User: The target is a DUF6673 family protein from Clostridia.

Target sequence: MIINLNGVELDFDMTNVDFYEKYMENADDLDVAMNTELTDTEKEDYRKVVELFRDRCVAMKGFLDKLFGEGTGETVCGVKDDVEVCLDVYVAMCEGVAHDAQRLKKKFPGMNRAQRRAEKSK

Starting nanobody, numbered sequentially: QVQLQESGGGLVQAGGSLRLSCAASAAGLKFDLMGWYRQAPGKERAAAAAALSDGTTRAADSVKGRFTISRDNAKNTVYLQMNSLKPEDTAVYYCAALKLGRSPEMYWGQGTQVTVSS

Computed backbone of the complex, before any changes:
Amino acid sequence: MIINLNGVELDFDMTNVDFYEKYMENADDLDVAMNTELTDTEKEDYRKVVELFRDRCVAMKGFLDKLFGEGTGETVCGVKDDVEVCLDVYVAMCEGVAHDAQRLKKKFPGMNRAQRRAEKSK
Amino acid sequence: QVQLQESGGGLVQAGGSLRLSCAASAAGLKFDLMGWYRQAPGKERAAAAAALSDGTTRAADSVKGRFTISRDNAKNTVYLQMNSLKPEDTAVYYCAALKLGRSPEMYWGQGTQVTVSS
Repeated sequence: MIINLNGVELDFDMTNVDFYEKYMENADDLDVAMNTELTDTEKEDYRKVVELFRDRCVAMKGFLDKLFGEGTGETVCGVKDDVEVCLDVYVAMCEGVAHDAQRLKKKFPGMNRAQRRAEKSK
Repeated sequence: QVQLQESGGGLVQAGGSLRLSCAASAAGLKFDLMGWYRQAPGKERAAAAAALSDGTTRAADSVKGRFTISRDNAKNTVYLQMNSLKPEDTAVYYCAALKLGRSPEMYWGQGTQVTVSS
């Protein structure tokens, strides 16, 4: 499915086995960076906060580079490490991926085997 | 099943304020991100503001400085304080909750209308 990230159209071809594998291999590192929580003590140290924000930007750009080729992260997120831009890109990507999963479920109703099996087994 | 319940929409004069609330269906469910999206007439749905569980927040440039998102993780509730409202802010506002990870899952509220009169 084509997902528009800051005006850049990227094909998240999730039914292609090679693309899906590449996505899954790299998704955990991005998730860790985006969902890391600092302790209350760490939040008081501006250096820890700066490191986290930079890590999020690097992870988002690196993920796009690994999936779509070197330079993609910079094209989508910009040259600067703007954590607000990188978070917006991350949310837009996750929304698109979640929507594609719902679209495929509607297009291929038989692929929802748990629902169909429960109904037929009654 | 996750259900999101928005409240706080309505009609307000330009320059006014509104506070939106959105609560998830069950206590104890955690979402990595909660946020607000809006869809103006004839336009695509767009992100307005989002909050991660660690307190990190994001707002679209068009609302930065006017909208403030906040979040109560214990209540699975997100709030949007909208100040200095403009007619351009008129839209249906959708609450969204996202579980991040390898296979992200997004849940949507039914939306609440915000109308800003001149």

Advisor: Every structure and effect on binding here is a model's prediction, with nothing measured.

User: The first mutant has valine in place of the nanobody's Pro104, in CDR3, with no reliable starting pose to show contacts. Is that a gain, a loss or neutral?

Advisor: A predicted loss. The mutant has no reliable pose either, so contacts cannot explain it.

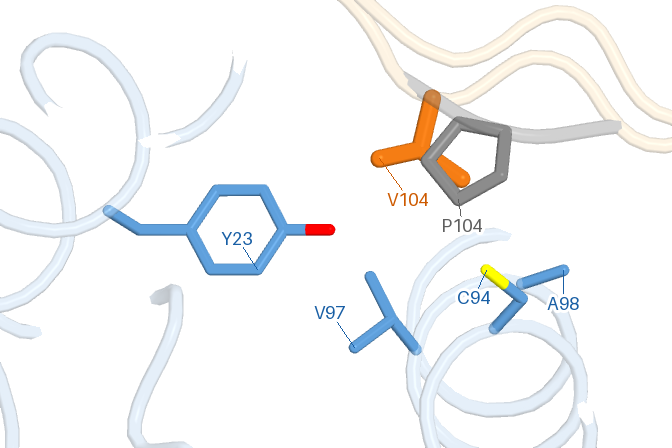
Valine replacing Pro104 near target Tyr23 and Val97, with the old side chain gray, the new orange and target residues blue. Only one of the repeated predictions is pictured each time, with dashes for its possible hydrogen bonds; a bond that most other predictions lack is treated as absent in the text.

User: With arginine in place of Ser53 and lysine in place of Arg58, both in CDR2 and without known contacts, does the nanobody hold on differently?

Advisor: Not really; predicted binding is about the same. Arg53 grazes target Glu37 and Lys58 forms a salt bridge with Asp88, but neither mutation is kept.

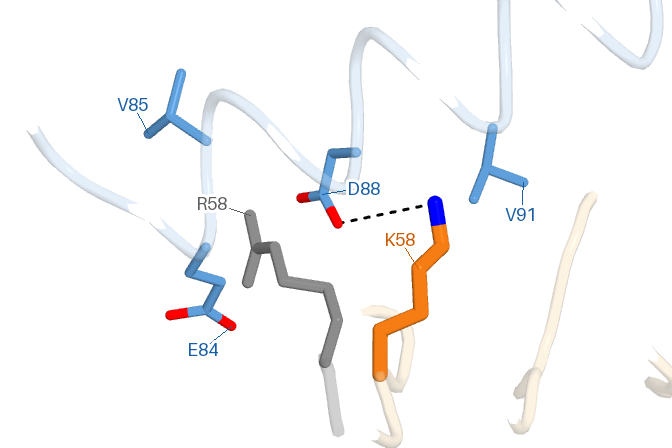
Lysine replacing Arg58 near target Glu84 and Asp88.

User: Is phenylalanine in place of Arg102, still unplaced in CDR3, harmful or helpful?

Advisor: Harmful, in the prediction. No trustworthy pose emerges to show why.

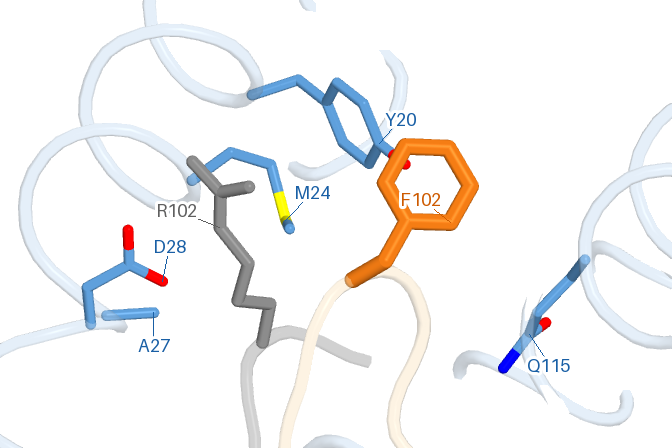
Phenylalanine replacing Arg102 near target Met24 and Asp28.

User: Asp32 in CDR1 also lacks established partners. Is histidine in its place expected to increase affinity?

Advisor: No change is expected, so Asp32 stays. His32 rests against target Asp31 and Asn35, hydrogen-bonding to the latter, without evident benefit.

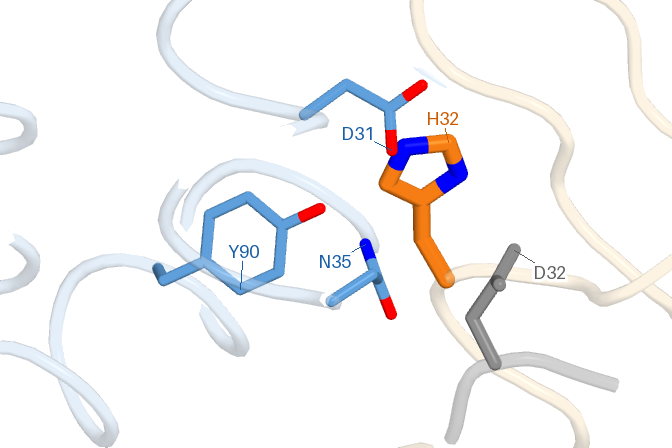
Histidine replacing Asp32 near target Asp31 and Asn35.

User: How does asparagine in place of Arg58, whose contacts are undetermined, affect recognition?

Advisor: Predicted recognition suffers. The pose remains uncertain, though lysine's earlier tolerance suggests that positive charge matters here.

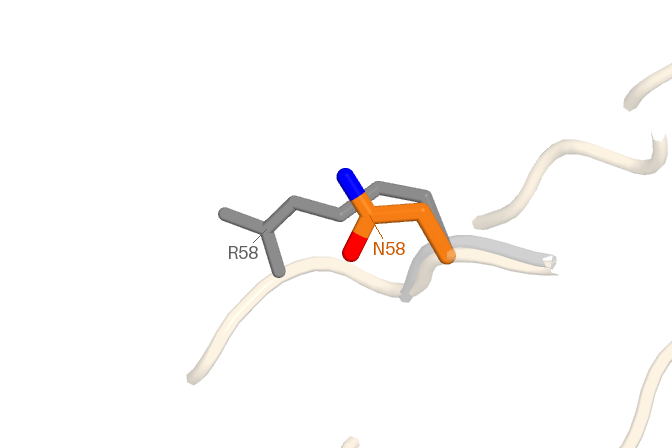
Asparagine replacing Arg58, with the old binder overlaid on the new pose and no target residue close enough to draw.

User: With phenylalanine in place of Leu100, another unplaced CDR3 residue, would binding suffer?

Advisor: No, predicted binding improves greatly. Phe100 nestles against target Tyr23, Ala27, Leu30, Asp31, Met93 and Cys94. Its broad ring probably fills this largely hydrophobic pocket between helices better than leucine. This mutant becomes the working design.

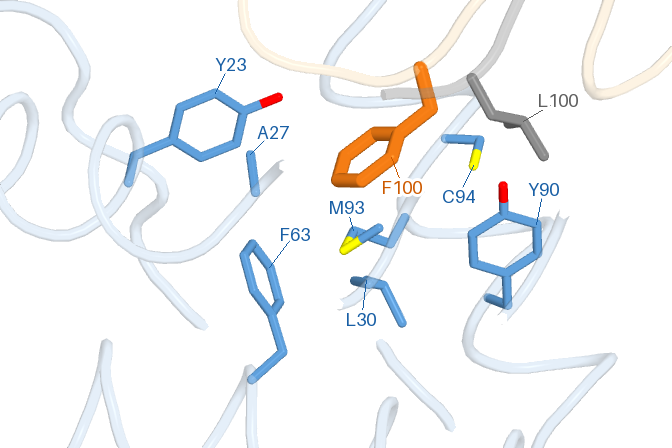
Phenylalanine replacing Leu100 among target Tyr23, Leu30 and Met93.

User: Gly101 next door hydrogen-bonds through its backbone to target Tyr23. How would you label leucine in its place?

Advisor: A large predicted loss. The nanobody no longer docks convincingly, perhaps because the loop needs glycine's small size or backbone freedom.

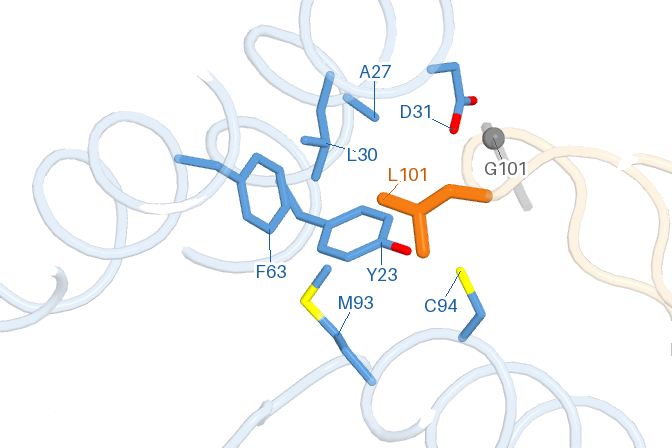
Leucine replacing Gly101 near target Tyr23 and Ala27.

User: In CDR3, Lys99 has no lasting contact, while Glu105 forms a salt bridge with target Lys105. Does the hold change with arginine in place of Lys99 and aspartate in place of Glu105?

Advisor: Yes, it is predicted to hold better, and both join the working design. Arg99 pairs with target Glu119, and Asp105 keeps the bridge. Nanobody Leu33 gains packing, while Leu52, Arg58 and Arg102 each lose a contact. The added charge pair may help, but neither mutation can be credited alone.

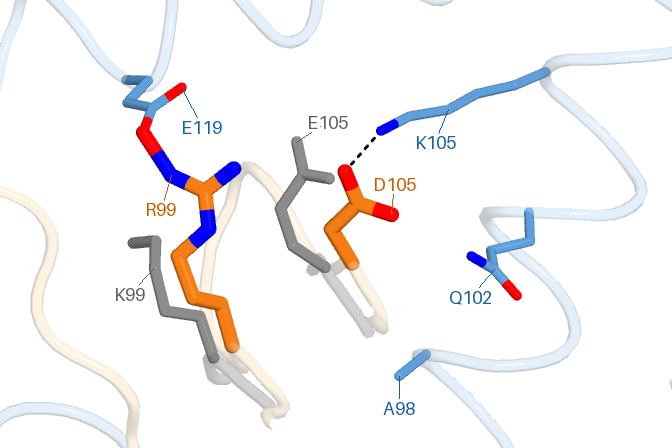
Aspartate replacing Glu105 and arginine replacing Lys99, near target Lys105 and Glu119.

User: Asp32 now hydrogen-bonds to target Asn35 and lies near Asp31. Is asparagine in its place harmful or helpful?

Advisor: Helpful, by prediction, and it is carried forward. Asn32 hydrogen-bonds to target Asp31 and Tyr90, while Phe100 trades Met93 for Val97. The amide likely removes repulsion between two acids without adding bulk; the larger histidine brought no gain in the starting design.

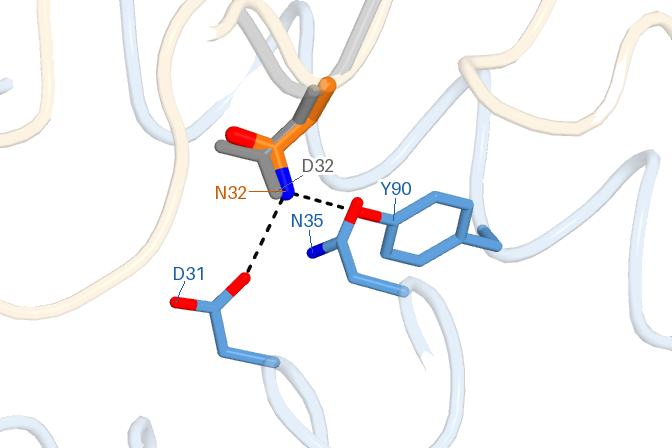
Asparagine replacing Asp32 near target Asp31 and Tyr90.

User: Thr56 in CDR2 only brushes target Leu87. Should phenylalanine in its place increase affinity?

Advisor: No change is expected, and it is dropped. Phe56 lies against target Glu84, Leu87, Asp88 and Val91, but nanobody Tyr37, Ser53 and Leu98 lose contacts, possibly cancelling the benefit.

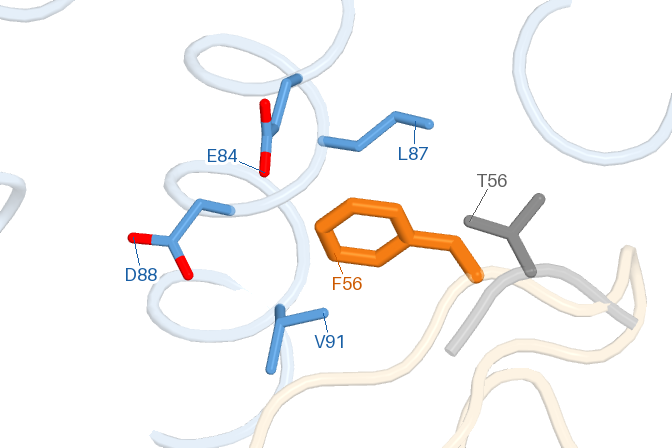
Phenylalanine replacing Thr56 near target Leu87 and Val91.

User: What does lysine in place of Gly101, with its backbone bond to target Tyr23, do to recognition?

Advisor: Recognition is predicted to suffer. Lys101 only skims target Asp31, Tyr90 and Glu119, the pose shifts, and Asn32 loses its bonds to Asp31 and Tyr90. Together with leucine, this suggests little room for a long side chain.

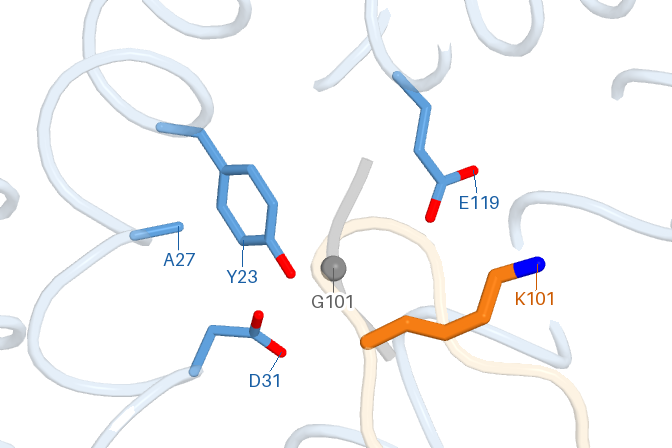
Lysine replacing Gly101 near target Tyr23, Asp31 and Glu119.

User: Arg58 bridges to target Glu84 and Asp88, and Phe100 sits in its pocket, now including Phe63. Would binding suffer with threonine in place of Arg58 and leucine in place of Phe100?

Advisor: Yes, severely, in the model. Thr58 touches target Leu87 but forms no salt bridge, and Leu100 reaches only Tyr90, Cys94 and Val97. Lost charge and a poorly filled pocket may both contribute.

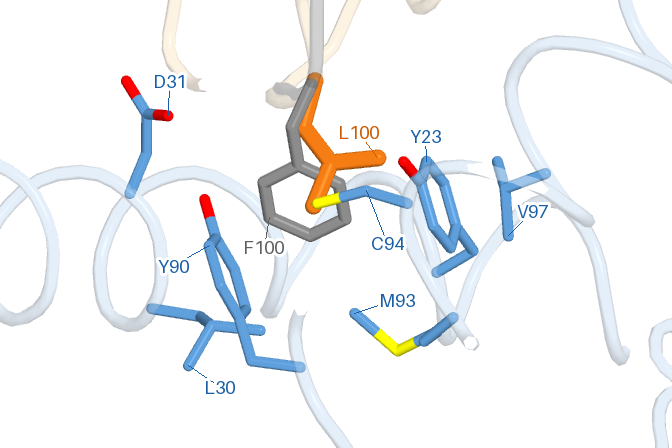
Leucine replacing Phe100 near target Tyr90, Cys94 and Val97.

User: Asn32 bonds to target Asp31 and Tyr90. Is arginine in its place a gain, a loss or neutral?

Advisor: A large predicted loss, although Arg32 forms a salt bridge with Asp31 and hydrogen-bonds to Asn35 and Tyr90. Phe100 loses target Phe63 and Val97, and Arg102 loses its bridge to Asp28, so arginine's bulk may unseat CDR3.

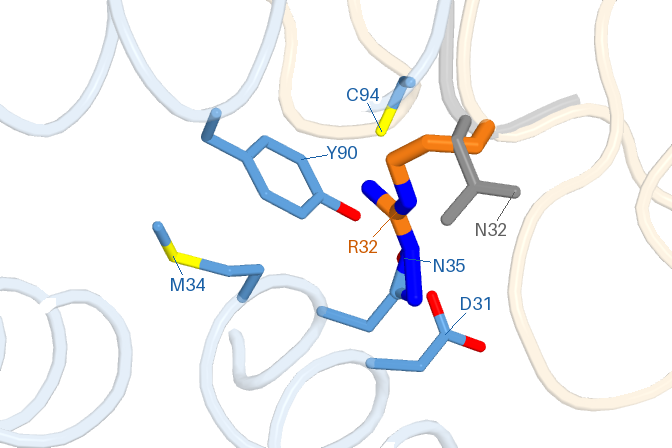
Arginine replacing Asn32 near target Asp31, Asn35 and Tyr90.

User: In CDR3, Leu98 touches target Cys94, Glu95 and Ala98. Met106 touches Ala98 and His99, with a backbone bond to Gln102. Do tyrosine in place of Leu98 and valine in place of Met106 alter the hold?

Advisor: Yes, the modelled hold improves, and both enter the working design. Tyr98 keeps leucine's partners, while Val106 lies against target Ala98 and Gln102 and retains the backbone bond. Such similar contacts reveal neither the cause nor which mutation matters.

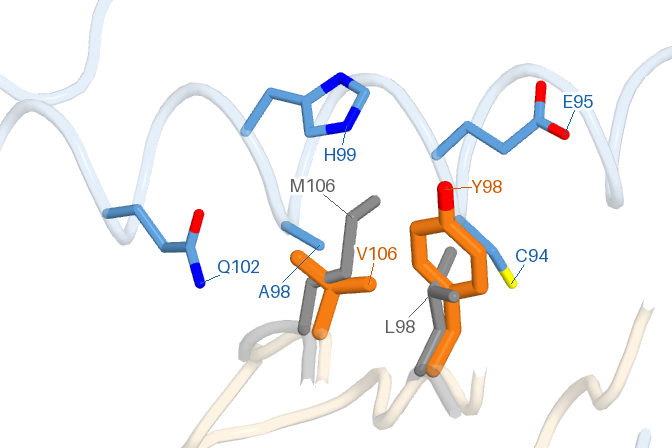
Valine replacing Met106 and tyrosine replacing Leu98, near target Glu95, Ala98 and Gln102.

User: With Tyr98 on that helix and Phe100 in its pocket, is leucine in place of Tyr98 plus methionine in place of Phe100 harmful or helpful?

Advisor: Harmful, the model predicts. Leu98 keeps the same partners, but Met100 touches only target Cys94 and Val97. Reduced pocket packing is a plausible cause, though the mutations are not separated.

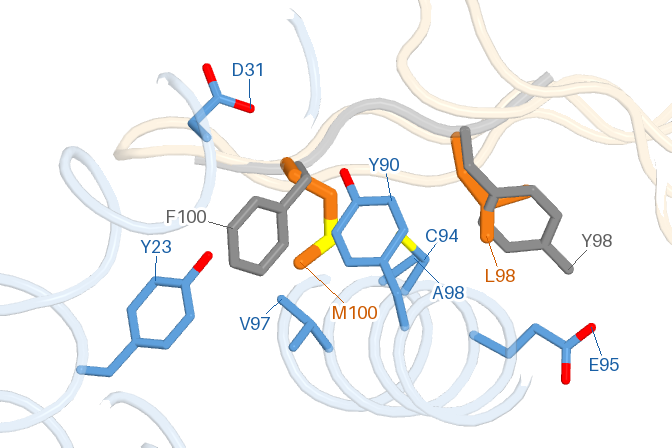
Methionine replacing Phe100 and leucine replacing Tyr98, near target Cys94 and Val97.

User: Arg102 touches target Met24, Glu119 and Lys122 and bridges to Asp28. Is lysine in its place expected to increase affinity?

Advisor: No change is expected, so arginine stays. Lys102 keeps Met24 and the Asp28 bridge, suggesting that the other contacts matter less.

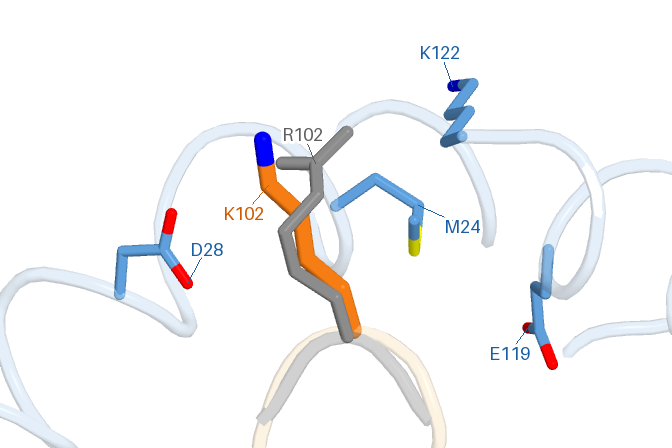
Lysine replacing Arg102 near target Met24 and Asp28.

User: Which design is best overall?

Advisor: The one carrying Asn32, Tyr98, Arg99, Phe100, Asp105 and Val106. It has a confidently modelled interface and is predicted to bind far better than the start.

Final sequence: QVQLQESGGGLVQAGGSLRLSCAASAAGLKFNLMGWYRQAPGKERAAAAAALSDGTTRAADSVKGRFTISRDNAKNTVYLQMNSLKPEDTAVYYCAAYRFGRSPDVYWGQGTQVTVSS

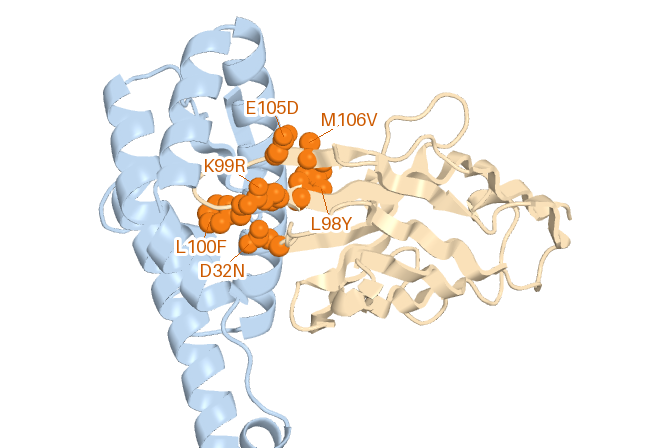
The final complex, with the target pale blue, the nanobody pale orange and the changed side chains as orange spheres.

User: What does this target want from a binder?

Advisor: The predictions chiefly favor phenylalanine at nanobody position 100, filling the pocket lined by target Tyr23, Ala27, Leu30, Phe63, Cys94 and Val97. They favor glycine at 101 beside target Tyr23, and a compact, neutral asparagine at 32 bonding to target Asp31 and Tyr90.

Around this core, they favor positive side chains at 58 and 102, facing target Asp88 and Asp28, and an acid at 105 opposite target Lys105. Nanobody Pro104, Tyr98 and Val106 pack along the target helix around Ala98. The last two are supported only as a pair, as are Asp105 and Arg99, whose bridge is absent from the final model.

They disfavor leucine or methionine at 100, long side chains at 101, aspartate or arginine at 32, and neutral replacements at 58 or 102. Extra contacts appear to offer little when they disturb the existing interface.